Biochemist: An arginine sits on a helix of our target, the ribonuclease P protein component, with several lysines and a partly nonpolar stretch of sheet nearby. A 74-residue minibinder faces that site.

The target sequence is: MILSSSYRLKTSKRIEEVKANGSFIQNPNFGVCIVKRGDNDNSKFAFVVSTKISKGAVHRNRINRSLHEGVRRSMYKVPKGYDFVFLAKRVLDKKSTEEIIRDVESFFAGLKL

The starting binder is: SRARAELRKLAKRFTDLYKAFKASGIKNQKLKDWMDQKIDTFEIALQFSPSEIPPFVKEAKEAIKSGKAKIAAN

In silico complex, binder last:
């Protein structure tokens, strides 16, 4: 199951704006750029899984879906009004769907905004 | 910015070290994984605003020193 469109960053332009202006957190699995928008609308998410991370489209789609599901399970912890961009690292190609979901859950469990 | 240009230079030096490691025939999966993780860290950091870059310059310098030592130990 993936996030509904109301929770997604829709354009490459917005994604690049978040990367250029946001705060950054890295861990062994991914980087996350975060911008506070200053409104009460839903927080929105994008996931970048480049071909450098995994050459197989099926593998990249699995990583992407796993990141989405991790965020979906963590939504109750996420305040409104933020934009998030997740940047995948190569290690995720070696991980199962459940491991990636756990990595995302762990990220939000430690997140302080 | 100057920090971004420096990090780009150091990240390339680290990637060249990784290529030399791969060419050496050394079989060490933990070392390979560590070097992959550092490459990804620096490439991601290069996408951020200039104010976020300087700590990664320090990390890249340390990673080059550590990587040379780790390779030499094999």
């Amino acid at each position: 199951m993936i996030l509904s469109s109301s929770y997604r960053l829709k354009t490459s332009k917005r994604i690049e704006e978040v990367k250029a202006n946001g705060s950054f957190i890295q861990n062994p699995n991914f980087g996350v750029c975060i911008v506070k928008r200053g409104d009460n609308d839903n927080s929105k998410f994008a996931f970048v899984v480049s071909t450098k991370i995994s050459k197989g489209a099926v593998h990249r789609n699995r990583i992407n879906r796993s990141l989405h599901e991790g965020v979906r399970r963590s939504m109750y912890k996420v305040p409104k009004g933020y934009d998030f961009v997740f940047l995948a690292k190569r290690v995720l190609d070696k991980k199962s769907t459940e491991e990636i979901i756990r990595d995302v859950e762990s990220f939000f469990a430690g997140l302080k905004l | 910015s100057r920090a971004r240009a420096e990090l780009r230079k150091l990240a390339k030096r680290f990637t060249d070290l990784y290529k030399a490691f791969k060419a050496s025939g050394i079989k060490n999966q933990k070392l390979k994984d560590w070097m992959d993780q550092k490459i990804d860290t620096f490439e991601i950091a290069l996408q951020f605003s200039p104010s976020e870059i300087p700590p990664f310059v320090k990390e890249a310098k340390e990673a080059i020193k550590s990587g040379k030592a780790k390779i030499a130990a094999n």

What do the comparisons between variants rest on?

Structural biologist: Every structure and outcome here is computed, so what I say about binding describes a predicted interface that no experiment has tested. Each variant is built on the best design so far, the baseline, and compared with it.

Biochemist: What does Q37F do?

Structural biologist: Gln37, on the binder's second helix, rests against target Pro28. The variant scores below the baseline. It has no reliably predicted pose, so I can only infer that a rigid aromatic ring fits poorly where the flexible amide sits.

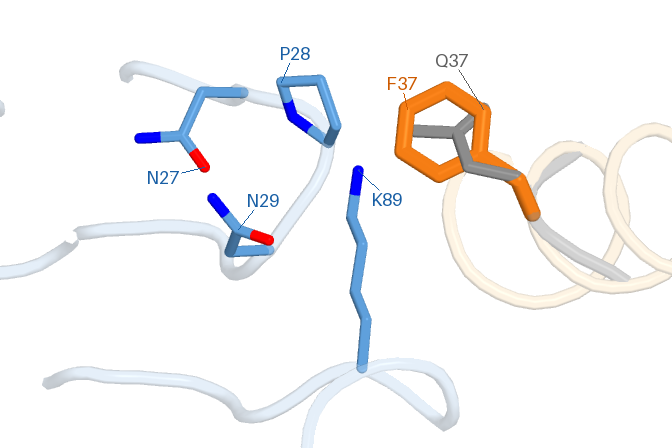
Q37F beside target Pro28 and Lys89, with the old side chain gray, the new one orange and target residues blue. Each close-up shows one of several predicted models, with close polar atoms joined by dashes; a bond that most other predictions lack is treated as absent in the text.

Biochemist: And D40Y/F48I?

Structural biologist: Binder Asp40 lies against target Lys89 and Arg90, forming both a salt bridge with that arginine and a hydrogen bond to its backbone. Phe48, in a binder loop, covers target Phe24, Cys33 and Leu87. The pair is a predicted loss, with no dependable placement. Removing the carboxylate is a plausible cause, but this variant cannot separate the edits.

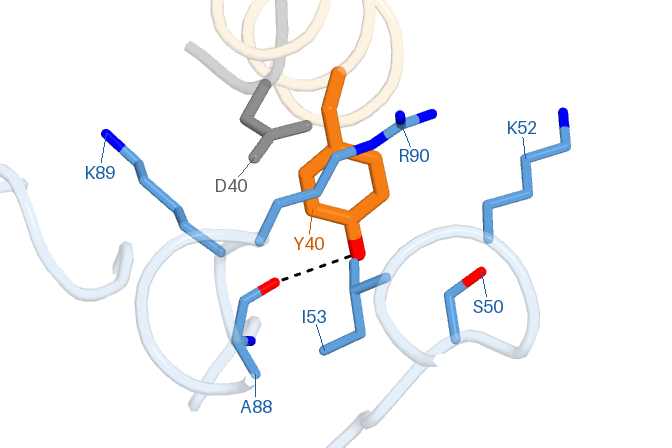
D40Y near target Lys52, Lys89 and Arg90.

Biochemist: How about D36L?

Structural biologist: Asp36, on the second helix, also forms a salt bridge with target Arg90. The edit is expected to help, and it joins the baseline. Leu36 packs against the same arginine. Arginine has a hydrocarbon stem as well as a charged tip, and with binder Asp40 already pairing with the charge, nonpolar cover may be worth more than a second acid.

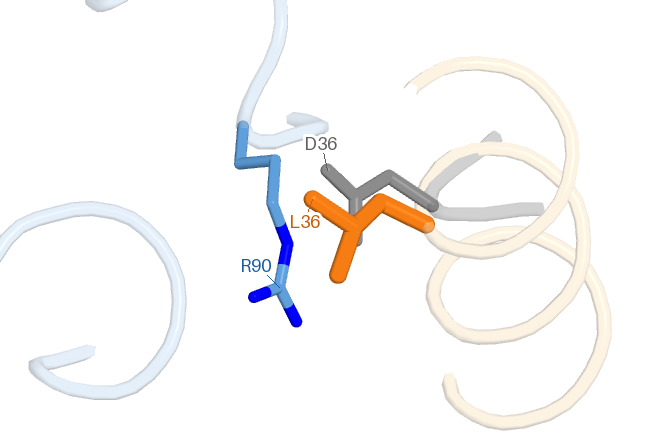
D36L beside target Arg90.

Biochemist: What happens with Q37W/I44L?

Structural biologist: Binder Gln37 touches target Pro28 and now hydrogen-bonds to its backbone. Ile44, further along the helix, nestles among target Phe24, Gln26, Leu87 and Lys89. This variant scores far below the baseline, and its pose is uncertain. Tryptophan may be too bulky, or leucine may branch in the wrong place, or both.

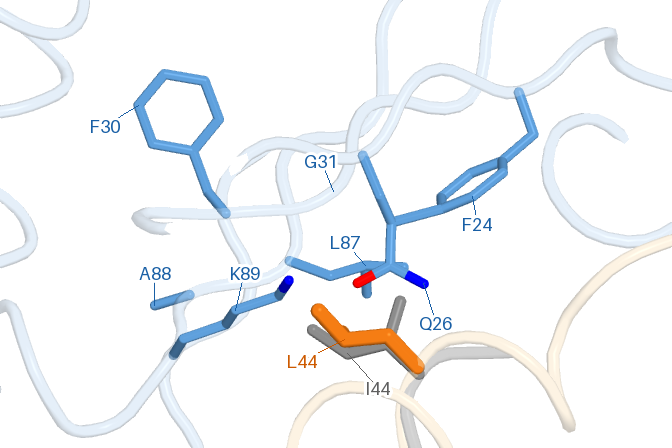
I44L among target Phe24, Gln26, Leu87 and Lys89.

Biochemist: And Q37D/S49A?

Structural biologist: Gln37 has those same contacts, while Ser49, in the binder loop, touches target Ala20 and shares a backbone-to-backbone hydrogen bond with target Lys19. The pair is predicted to be harmless, scoring about level, and the baseline stays. Asp37 only grazes target Pro28 and Lys89, and Ala49 brushes target Lys19, Ala20 and Gly22. The old hydrogen bonds seem dispensable, unless the edits offset each other.

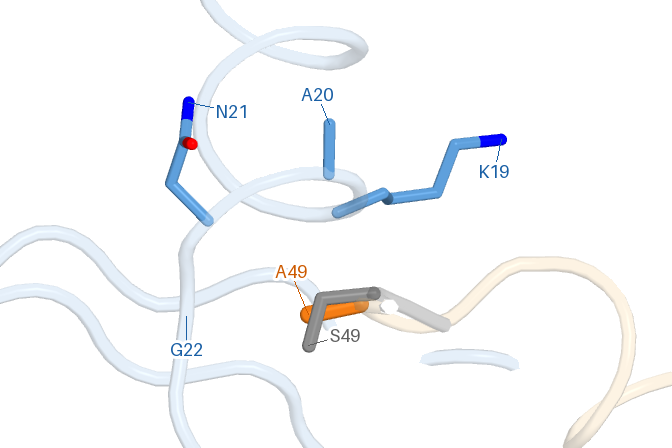
S49A near target Lys19, Ala20 and Gly22.

Biochemist: What about I44R/S49M?

Structural biologist: Ile44 sits against the target's sheet around Leu87, and Ser49 against target Lys19 and Ala20. This is expected to be a much weaker binder. No trustworthy pose emerges. I suspect the arginine, which would bring positive charge close to target Lys89, though methionine may contribute.

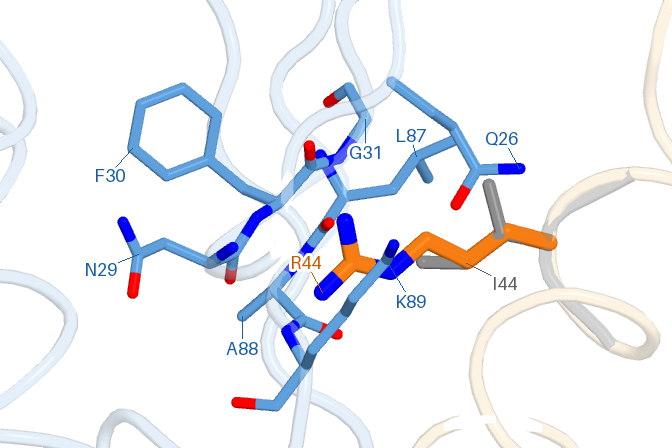
I44R near target Gln26, Leu87 and Lys89.

Biochemist: How does D40L fare?

Structural biologist: Asp40 engages both the charge and the backbone of target Arg90. Replacing it is a large predicted loss, leaving the binder without a clear placement. Leucine's side chain can make neither polar interaction, which probably explains why a swap that suits binder position 36 does not suit the next helical turn.

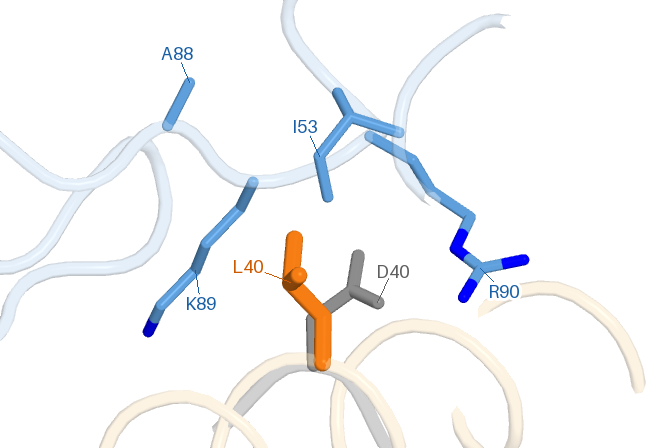
D40L beside target Lys89 and Arg90.

Biochemist: What of E43D/F56Y?

Structural biologist: Binder Glu43 forms a salt bridge with target Lys52, and Phe56, on the binder's third helix, leans on target Phe24. The variant scores above the baseline, so both edits are carried forward. Asp43 keeps the salt bridge, Tyr56 lies against target Gln26, and binder Ile44 loses touch with target Phe24. A shorter acid may pair at less cost in flexibility, and tyrosine may suit a polar neighbour, but neither edit can take the credit alone.

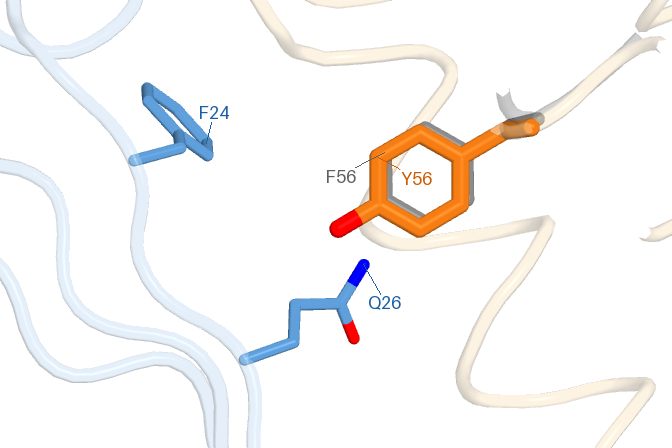
F56Y beside target Phe24 and Gln26.

Biochemist: And D40E?

Structural biologist: Asp40 still touches target Lys89 and holds Arg90 by side chain and backbone. The edit is predicted to be very harmful, and the new contacts cannot be assigned. Glutamate keeps the charge but adds a methylene, so the exact reach of the carboxylate appears to matter.

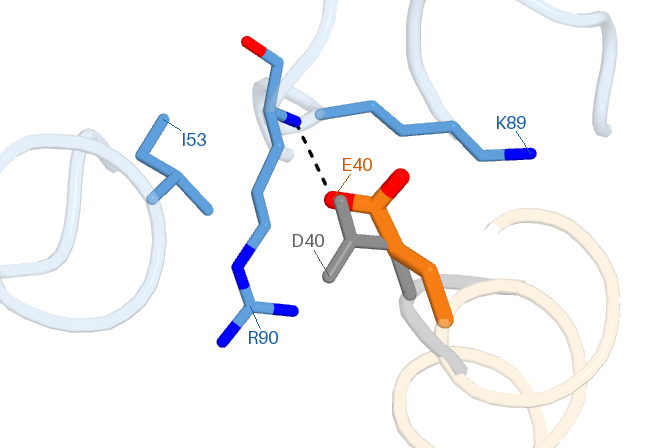
D40E near target Ile53, Lys89 and Arg90.

Biochemist: What does D40Q/I44W give?

Structural biologist: Asp40 has that same hold on target Arg90, and Ile44 now contacts target Gln26, Gly31, Leu87 and Lys89. Together the edits are expected to hurt badly. The pose is unresolved, and either could be responsible: glutamine is longer than aspartate and uncharged, while tryptophan needs far more room than isoleucine.

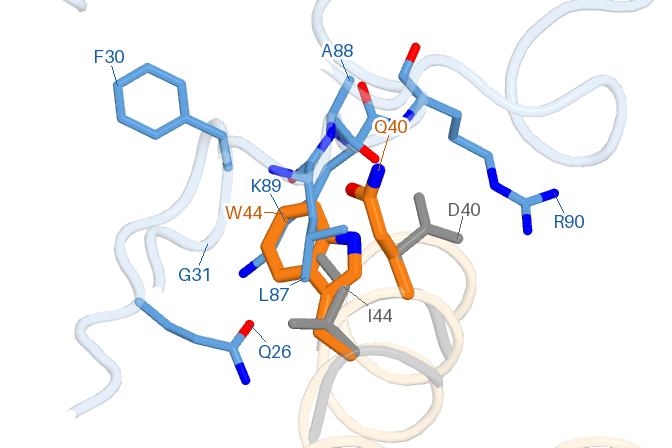
D40Q/I44W with target Gln26, Leu87, Lys89 and Arg90.

Biochemist: How about I44A?

Structural biologist: Ile44 occupies the space between target Gln26, Gly31, Leu87 and Lys89. Alanine there scores far below the baseline. There is no reliable geometry to inspect, but a lone methyl group would presumably leave much of that space empty.

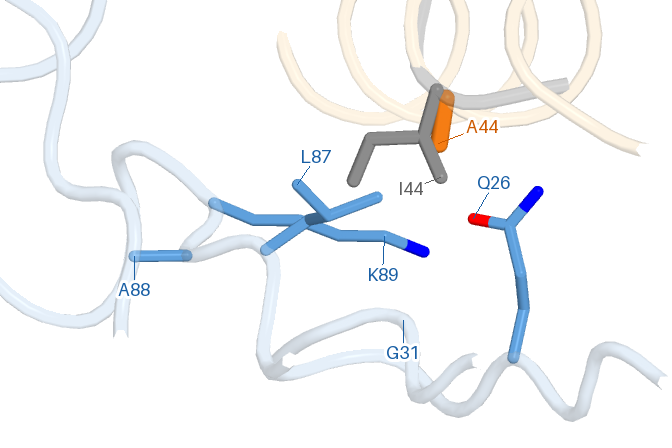
I44A among target Gln26, Gly31, Leu87 and Lys89.

Biochemist: And I44Y?

Structural biologist: It replaces the same isoleucine, over target Gly31 and Leu87. The result is a large predicted loss, with no settled pose. Added bulk does not seem to substitute for shape: a long, flat ring with a hydroxyl probably cannot sit where a compact branched chain does.

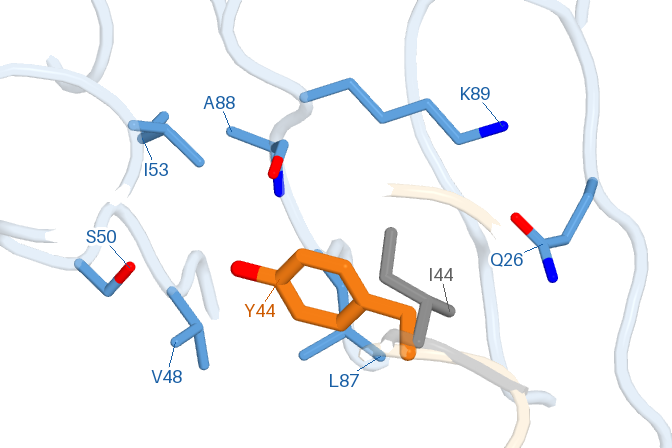
I44Y near target Gln26, Ile53, Leu87 and Lys89.

Biochemist: What happens with S49K?

Structural biologist: In this baseline, Ser49 only skims target Lys19, Ala20 and Gly22. The edit is predicted to be helpful and is kept. Lys49 lies along target Asn21 and hydrogen-bonds to its backbone. The longer side chain likely reaches the end of that target helix more easily, and exposed carbonyls at a helix end generally welcome a positive charge.

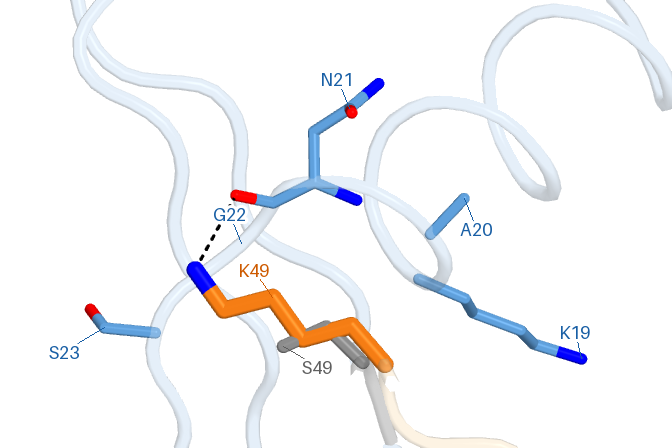
S49K beside target Lys19, Ala20, Asn21 and Gly22.

Biochemist: What does Q37F do on this baseline?

Structural biologist: Gln37 still rests on target Pro28 and bonds to its backbone. Here the variant is expected to be a much weaker binder, and again it cannot be placed with confidence. Since aspartate is tolerated alongside S49A, aromatic bulk is a likelier problem than the missing hydrogen bond.

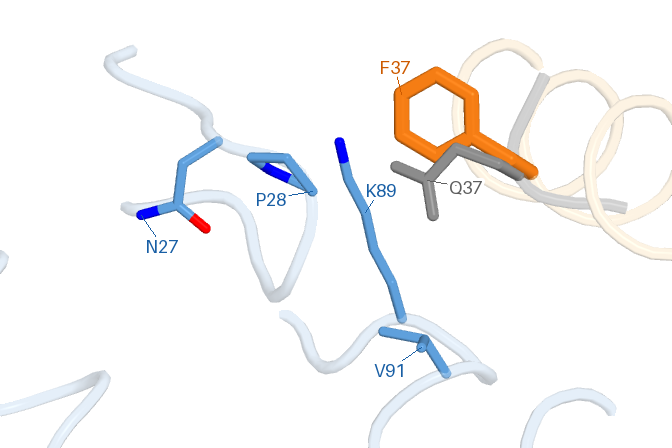
Q37F near target Asn27, Pro28, Lys89 and Val91.

Biochemist: And I44N?

Structural biologist: Ile44 is touching target Gln26, Leu87 and Lys89. The edit is expected to hurt greatly, and it yields no credible pose. Asparagine is fairly close in size, but burying an amide without hydrogen-bond partners is costly, so this position probably needs nonpolar character as well as fit.

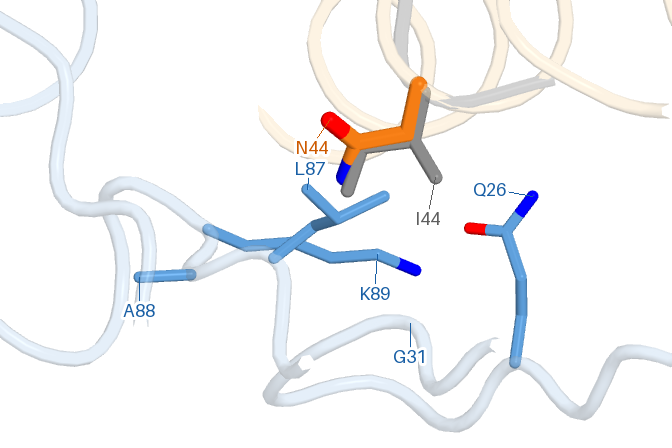
I44N among target Gln26, Leu87 and Lys89.

Biochemist: What about Q47W/K49Y?

Structural biologist: Binder Gln47 hydrogen-bonds to target Lys19, and binder Lys49 to the backbone of target Asn21. The pair scores far below the baseline. Trp47 presses against target Lys19, Val85 and Leu87, while Tyr49 scarcely reaches target Lys19. Both hydrogen bonds disappear, and the added packing apparently fails to compensate, though each edit's share is unknown.

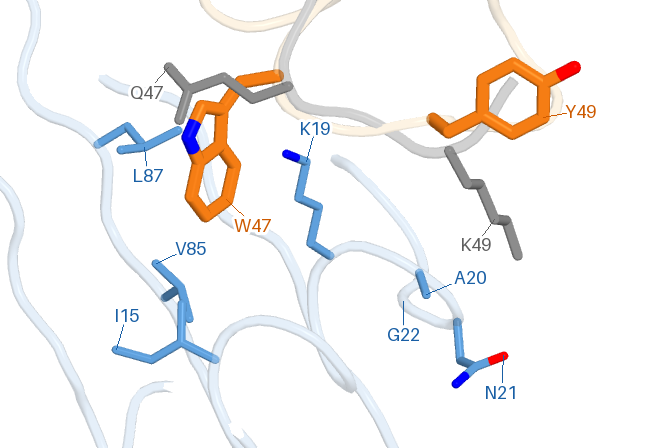
Q47W/K49Y with target Lys19, Asn21, Val85 and Leu87.

Biochemist: How does F48I fare by itself?

Structural biologist: Phe48 currently lies across target Phe24, Gln26 and Cys33. The edit is a predicted gain and enters the baseline. Ile48 touches only target Phe24, and other contacts shift. Binder Thr41 now meets target Gln26, which binder Tyr56 leaves, and binder Lys49 trades its hydrogen bond to target Asn21 for a backbone-to-backbone one with target Lys19. A smaller residue may let the loop settle, though the contacts alone don't explain the gain. It also points toward D40Y as the trouble in the earlier pair, albeit on a different baseline.

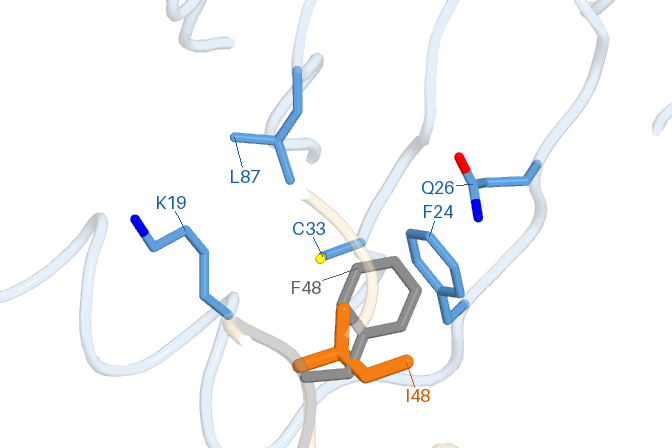
F48I near target Phe24, Gln26, Cys33 and Leu87.

Biochemist: Which design comes out best overall?

Structural biologist: The one carrying D36L/E43D/F48I/S49K/F56Y, which scores far above the start and has a confidently predicted interface.

Its sequence is: SRARAELRKLAKRFTDLYKAFKASGIKNQKLKDWMLQKIDTFDIALQIKPSEIPPYVKEAKEAIKSGKAKIAAN

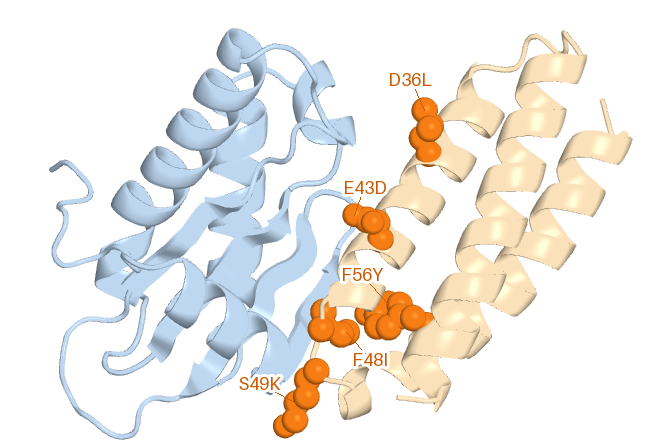
The whole final complex, with the target pale blue, the binder pale orange and side chains that differ from the start as orange spheres.

Biochemist: So what does this target want from a binder?

Structural biologist: The predictions favor a helix centred on Asp40 and Ile44. The first supplies a short acid that meets both the charge and the backbone of target Arg90. The second supplies a compact, branched, nonpolar side chain against target Phe24, Leu87 and Lys89. Every variant replacing either scores lower.

Around them, the favored design has leucine at binder position 36 against target Arg90, and acids at binder positions 33 and 43 for target Lys94 and Lys52. The binder's polar Gln37, Thr41 and Gln47 hydrogen-bond to the target's Pro28 backbone, Lys89 and Lys19, respectively. Binder Ile48, Glu52 and Tyr56 gather around target Phe24, while binder Lys49 runs along target Lys19 to Asn21. Binder positions 33, 41 and 52 are never varied, so their roles rest on modelled contacts alone.

The predictions argue against lengthening or neutralising the binder's acid at 40, against shrinking, enlarging or adding polarity at 44, and against aromatic rings at 37 or at 47 and 49 together.